The target is the bacterial protein YjcQ.

Target sequence: MTKQEWKLLKEIREVKQLDPSDQSKYWNNKFEKATSEEDSNLREIFKSLEKNNYINVFWADNIPYTLTLTDKGQSYNYFREHLKSSVTAIIKWIFSILSN

Starting binder sequence: QRLLLLSDYKAYLASQVRKVQERNGEEVEEDLEAGDEDYDYDYEELDGQIIEVSEEEFRNIEEFARGATAQEVLDLARFILRRQRKRIRRALQ

Predicted starting complex, target first:
């Protein structure tokens, strides 16, 4: 997951706390205010989050109308996952040295 | 892609609300323009405009309606129509 994707996932979590009608208004306003480049980037991020099973998105008139967070989307932590990767890389490097 | 009058799309959306009402034994107010703060007297001009709607959008609406209450489909219909009319007004300016 990229940092931009993580930022959007956090935004989705926050918006999910609103009443359902306010949620669709929020995304409608965000897309209305977006430049062409911002619009395209947002759509790519939504599609990436859905493809990787963080969210489910129902699109109405090309706007995210209904969003749900999966268990993975609710529990994911970007900084914890980067720490795991760094620790794994260090451990592999140590074993490489010891096997020599 | 499907080309249709906005009035035809409104009738389609109303039919989806009605199908769900009958299926679930629900009663809802079928005023698709309720709560539209931009609603004005030029609806005949707007409703007579040709719009383009993807076949995927029709399938998505029908999928949504299969698992929804009548109020949920009505809210979706209102959301879609408000956006379509706003888009048309912008194009006509």
């Amino acid at each position: 997951m990229t940092k931009q994707e993580w930022k959007l996932l956090k935004e989705i979590r926050e918006v999910k706390q609103l009443d359902p009608s306010d949620q669709s208004k929020y995304w409608n306003n965000k897309f209305e205010k977006a430049t062409s480049e911002e619009d395209s980037n947002l759509r790519e991020i939504f599609k990436s989050l859905e493809k990787n099973n963080y969210i489910n998105v129902f699109w109405a008139d090309n706007i995210p109308y209904t969003l749900t967070l999966t268990d993975k989307g609710q529990s994911y932590n970007y900084f914890r996952e980067h720490l795991k990767s760094s620790v794994t890389a260090i451990i592999k490097w140590i074993f490489s040295i010891l096997s020599n | 892609q499907r080309l249709l009058l906005l009035s035809d799309y409104k009738a389609y959306l109303a039919s989806q609300v009605r199908k769900v009402q009958e299926r679930n034994g629900e009663e809802v107010e079928e005023d698709l323009e309720a709560g539209d703060e931009d609603y004005d007297y030029d609806y005949e001009e707007l409703d007579g405009q040709i719009i383009e709607v993807s076949e995927e959008e029709f399938r998505n609406i029908e999928e949504f309606a299969r698992g929804a209450t009548a109020q949920e489909v009505l809210d979706l219909a209102r959301f879609i129509l408000r956006r379509q009319r706003k888009r048309i007004r912008r194009a006509l300016q």

The structures and binding effects described here come from a prediction model, so they are plausible estimates and have not been measured.

## Round 1: F64M/Q84M

The binder mutations F64M/Q84M are predicted to impair binding. In the starting design, F64 on helix 3 rests against the target's strand residue F58, and Q84 on helix 4 hydrogen-bonds to the target's loop residue D61. Methionine offers neither an aromatic ring nor a hydrogen-bond donor, so either change could be costly. The model cannot place this variant reliably, and the starting design remains the parent sequence.

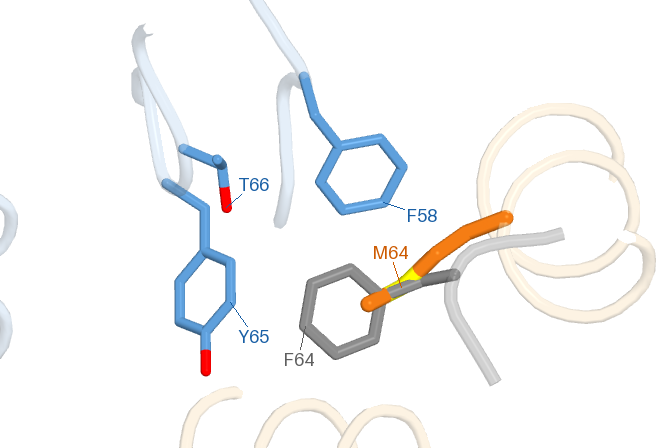
F64M is shown near target F58, Y65 and T66, with the old side chain in gray, the new one in orange and the target's residues in blue. Dashes in these pictures mark polar contacts in a single prediction; only those that persist from model to model count as bonds in the text.

## Round 2: L76M/Q84W

With L76M/Q84W, the binder ranks lower than the parent sequence. L76, on helix 4, lies against target F58 and Y65, and its backbone hydrogen-bonds to Y65. Methionine is more flexible than leucine and may fill that space less well, while tryptophan puts a bulky ring where Q84 meets target D61. The variant's binding mode is uncertain and the two effects cannot be separated. Neither mutation is kept.

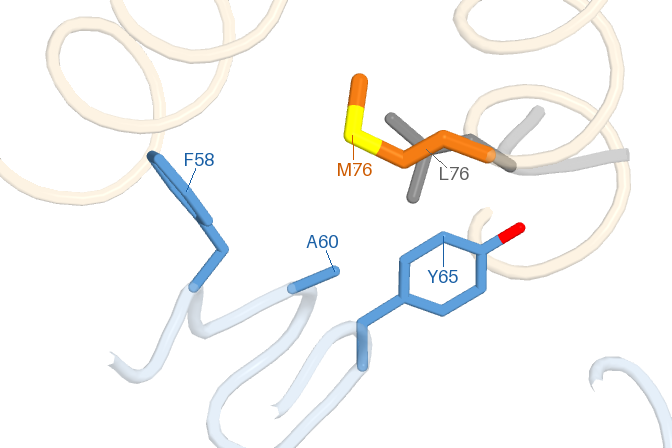
L76M is shown with target F58, A60 and Y65.

## Round 3: F64Y

F64Y is predicted to stabilize the complex. Like the phenylalanine it replaces, the binder's Y64 leans on target F58, so the aromatic contact survives. The added hydroxyl might suit a position partly exposed to water, but it finds no new partner, and the contacts alone do not explain the gain. F64Y becomes part of the parent sequence.

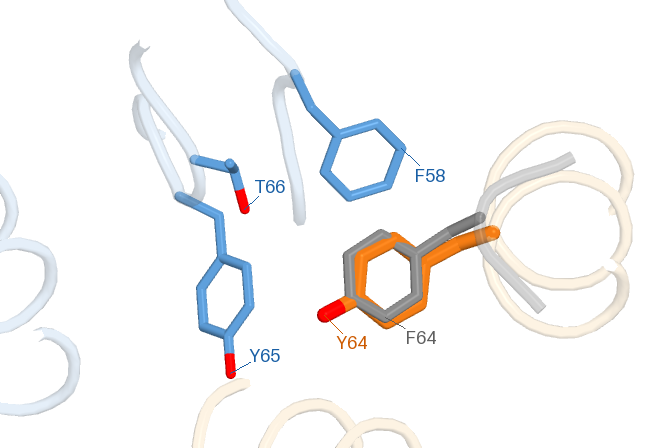
F64Y is shown with target F58, Y65 and T66.

## Round 4: E57R/Q84L

The pair E57R/Q84L is predicted to bind far worse. In the parent sequence, both binder residues engage target D61: E57 on helix 3 hydrogen-bonds to its backbone, and Q84 also forms a hydrogen bond with it. Arginine might seem a natural partner for an aspartate, but its side chain cannot accept a backbone hydrogen bond as glutamate can, and leucine has no polar group to offer. Losing both links could explain why no dependable binding mode emerges, though the share of each is unknown. Both mutations are dropped.

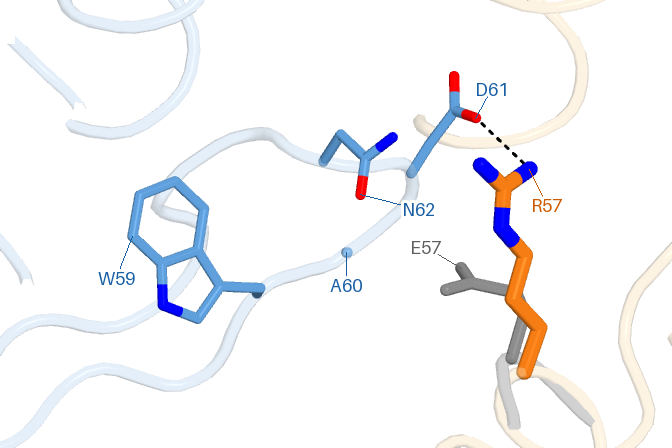
E57R is shown with target W59, A60, D61 and N62.

## Round 5: K86R

K86R leaves the ranking essentially unchanged. The binder's K86, on helix 4, forms a salt bridge with the target's helical residue E32, and arginine makes the same bridge. Either long, positively charged side chain appears to serve here. The parent sequence keeps lysine.

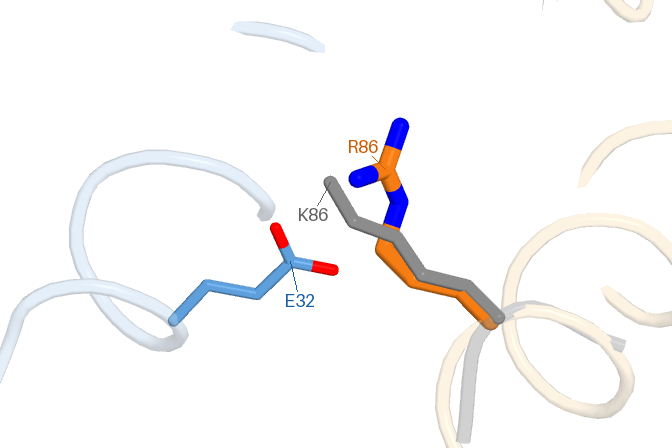
K86R is shown with target E32.

## Round 6: F79M

F79M ranks worse than the parent sequence. From helix 4, the binder's F79 spans two parts of the target, touching helical residues S24 and N28 along with strand residues I63 and Y65. Methionine holds on to I63 and Y65 and reaches A60, but lets go of S24 and N28. A broad, rigid ring seems better able to cover both surfaces than a slender chain, and F79 stays.

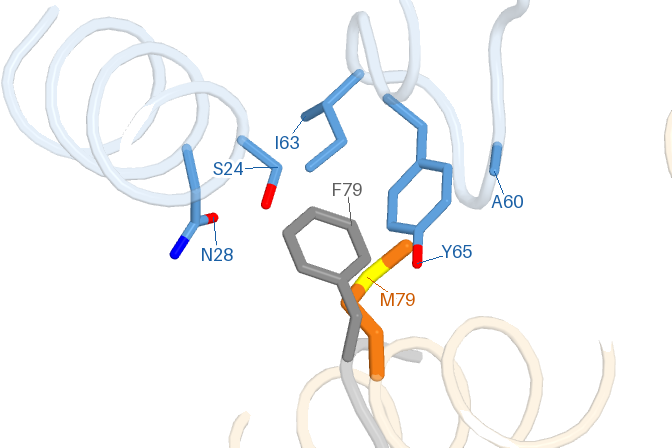
F79M is shown with target S24, N28, A60, I63 and Y65.

## Round 7: E57Y

E57Y is predicted to destabilize the complex. Tyrosine lies against target D61 and N62 but gives up the glutamate's hydrogen bond to the D61 backbone. Elsewhere, the binder's N60 loses contact with target F58, and its R87 loses a salt bridge to D61. The larger ring may shift the binder enough to disturb these other contacts. The mutation is not carried forward.

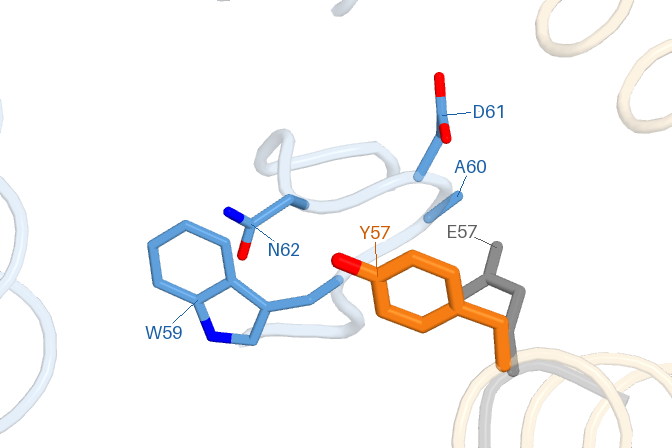
E57Y is shown with target W59, A60, D61 and N62.

## Round 8: G35D/Q49A

The binder carrying G35D/Q49A is predicted to bind better. Both positions are in binder loops, and neither has lasting contact with the target before or after mutation. Replacing glycine can restrict a loop's motion, and alanine trims a flexible polar side chain, so an effect on the binder's own fold is possible. The interface contacts give no explanation, and neither mutation can be credited alone. Both enter the parent sequence.

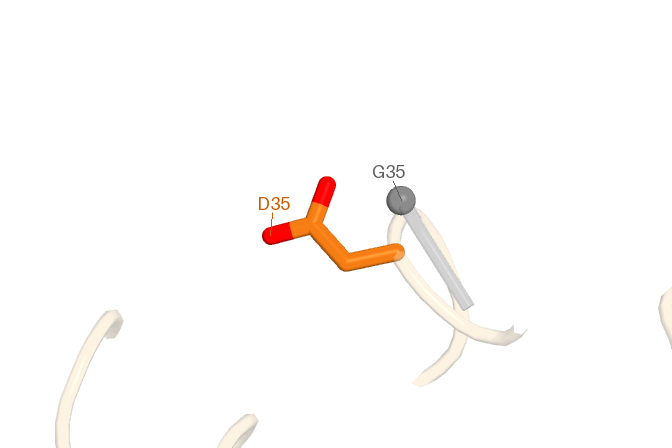
G35D is shown with no target residue near enough to be drawn.

## Round 9: F79Y

F79Y ranks much lower. In the current parent sequence, the binder's F79 touches target S24, N28, A60, I63 and Y65, whereas tyrosine retains only S24 and Y65. The hydroxyl probably does not fit this enclosed site, or is costly to bury there, and so displaces the ring. The same substitution that is favored at binder position 64 is thus disfavored here, and phenylalanine is retained.

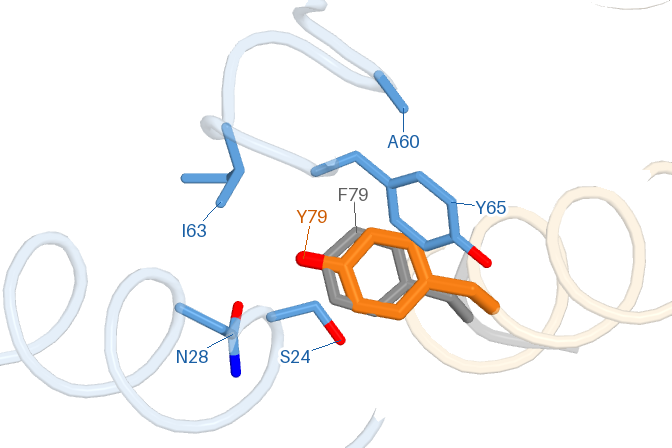
F79Y is shown with target S24, N28, A60, I63 and Y65.

## Round 10: R87F

R87F is predicted to impair binding severely. The binder's R87, on helix 4, forms a salt bridge with target D61, while phenylalanine makes no persistent contact with the target. The mutation removes a charge pair and supplies no packing in return, which probably accounts for the drop. R87 stays in the parent sequence.

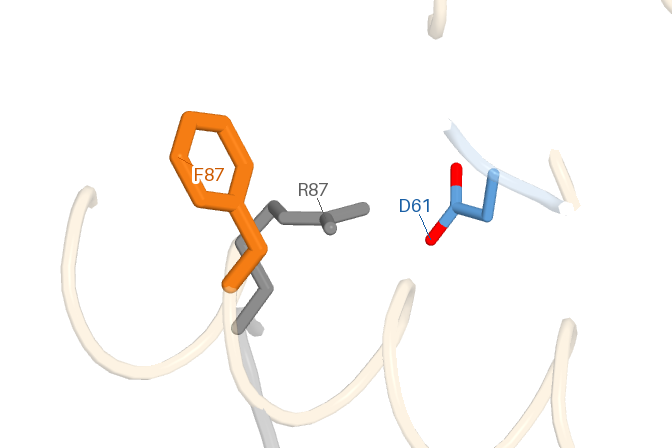
R87F is shown with target D61.

## Round 11: L5K

L5K ranks higher than the parent sequence. Position 5 lies in the binder's first strand, and neither leucine nor lysine engages the target consistently. Lysine could be more comfortable if the site faces solvent, or could complement this acidic binder's negative charges, but the contacts do not establish a reason. The mutation is carried forward alongside G35D/Q49A/F64Y.

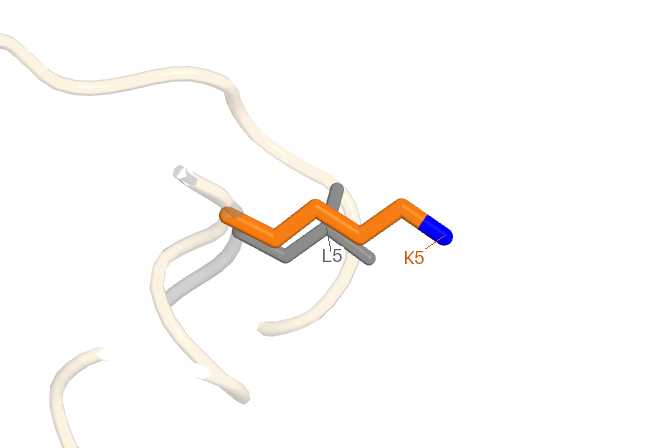
L5K is shown with no target residue in range.

## Round 12: E72I/F79M

Combining E72I/F79M gives a design that ranks far worse. The binder's E72, on helix 4, only grazes target Y65, while F79 sits between the target's helical and strand surfaces. The model finds no convincing placement for the variant, so its new contacts are unknown. F79M alone ranks lower in round 6 and probably contributes here. Isoleucine at 72 may add to the loss, but the parent sequence has changed since that round, so the comparison is indirect. Neither mutation is adopted.

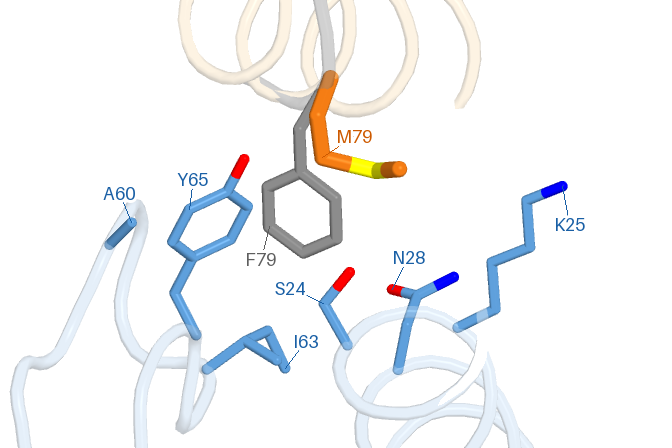
F79M is shown with target S24, K25, N28, A60, I63 and Y65, with the variant overlaid on the parent's pose.

## Round 13: D75M/R83Q

D75M/R83Q is predicted to destabilize the complex greatly. Both positions are on the binder's helix 4. D75 merely brushes target Y65, but R83 hydrogen-bonds to N28, lies along D61 and I63, and forms a salt bridge with D61. Glutamine is shorter and uncharged, so it cannot reproduce all of this. That makes R83Q the likelier cause, although it is not tested alone and the variant's position on the target is unresolved. The parent sequence is unchanged.

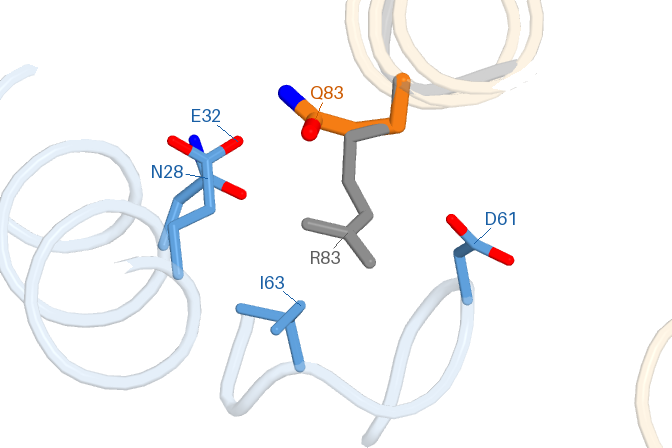
R83Q is shown with target N28, E32, D61 and I63, with the variant superimposed on the parent's pose.

## Round 14: E57D

With E57D, the design is predicted to bind much worse. In this parent sequence, the binder's E57 touches target A60 and hydrogen-bonds to the D61 backbone. Aspartate, shorter by one methylene, loses both interactions and puts its negative charge close to that of D61. The binder's Q84 regains a hydrogen bond to D61 that the parent sequence now lacks, but this apparently does not compensate. Reach seems to matter at position 57 even when charge is preserved, and glutamate stays.

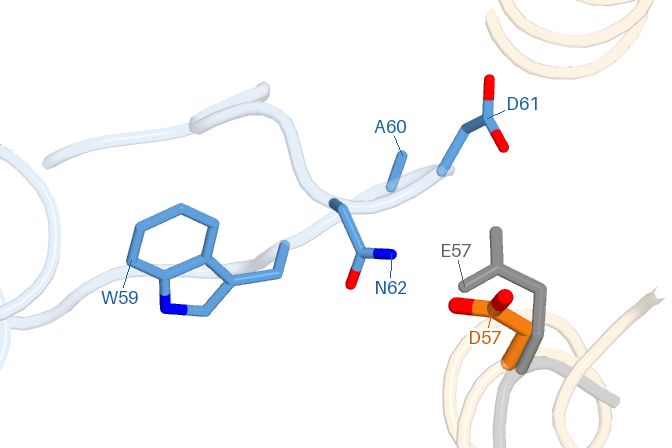
E57D is shown with target W59, A60, D61 and N62.

## Round 15: E72Q

E72Q ranks about level with the parent sequence. At binder position 72, glutamate and glutamine both make only glancing contact with target Y65. The negative charge appears to contribute little at this edge of the interface. E72 is left in place.

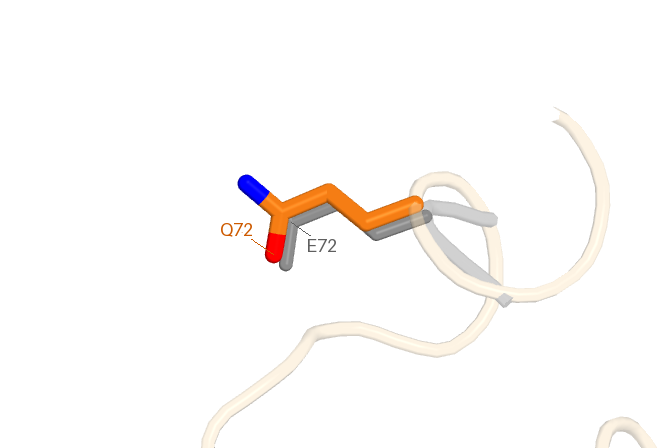
E72Q is shown with no target residue close enough to appear.

## Round 16: V17A

V17A is predicted to bind worse. Position 17 is on the binder's helix 1 and has no sustained target contact with either side chain. The binder's R83 gains packing against target N28 and Q84 hydrogen-bonds to D61, so the interface contacts do not account for the decline. The smaller alanine may weaken packing within the binder. V17 is kept.

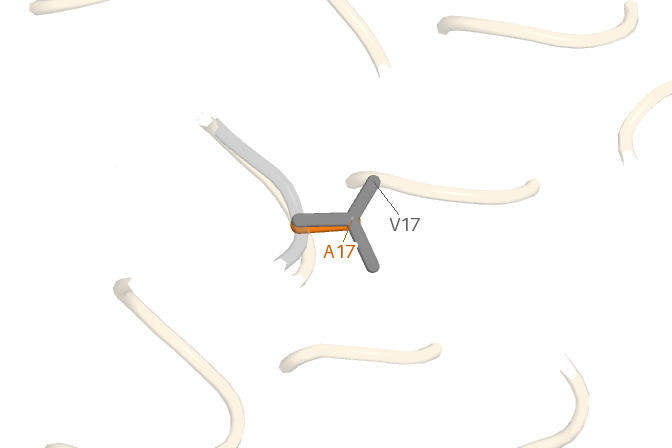
V17A is shown with no target residue nearby to draw.

## The final design

The best design is the one from round 11, which carries L5K/G35D/Q49A/F64Y. It ranks far higher than the starting design, and its interface is predicted with confidence.

Final binder sequence: QRLLKLSDYKAYLASQVRKVQERNGEEVEEDLEADDEDYDYDYEELDGAIIEVSEEEFRNIEEYARGATAQEVLDLARFILRRQRKRIRRALQ

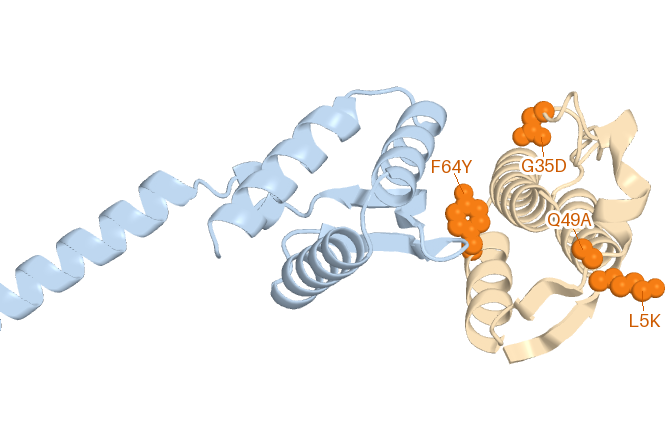
The final complex is shown with the target in pale blue, the binder in pale orange and the side chains of L5K/G35D/Q49A/F64Y as orange spheres.

## What the predictions favor against YjcQ

The predictions favor a binder that covers the target's hydrophobic strand residues and surrounds D61 with polar partners, here using helices 3 and 4. Binder N60 and Y64 meet target F58, with tyrosine preferred over phenylalanine at 64. L76 lies against target F58 and Y65, and I80 against A60. Position 79 joins this surface to target S24 and N28 and does best with phenylalanine, as both methionine and tyrosine lose contacts there.

Around target D61, the favored arrangement is a glutamate at binder position 57, long enough to reach the backbone, with arginines at 83 and 87 pairing with the carboxylate. Avoid aspartate or tyrosine at 57 and phenylalanine at 87. The evidence for keeping L76, R83 and Q84 is less direct, since each is changed only in double mutants. Opposite target E32, binder position 86 accepts lysine or arginine, and the peripheral position 72 accepts glutamate or glutamine.

Away from the interface, the predictions favor K5, the D35/A49 pair, and valine over alanine at 17. These preferences may belong to this binder's fold more than to YjcQ itself.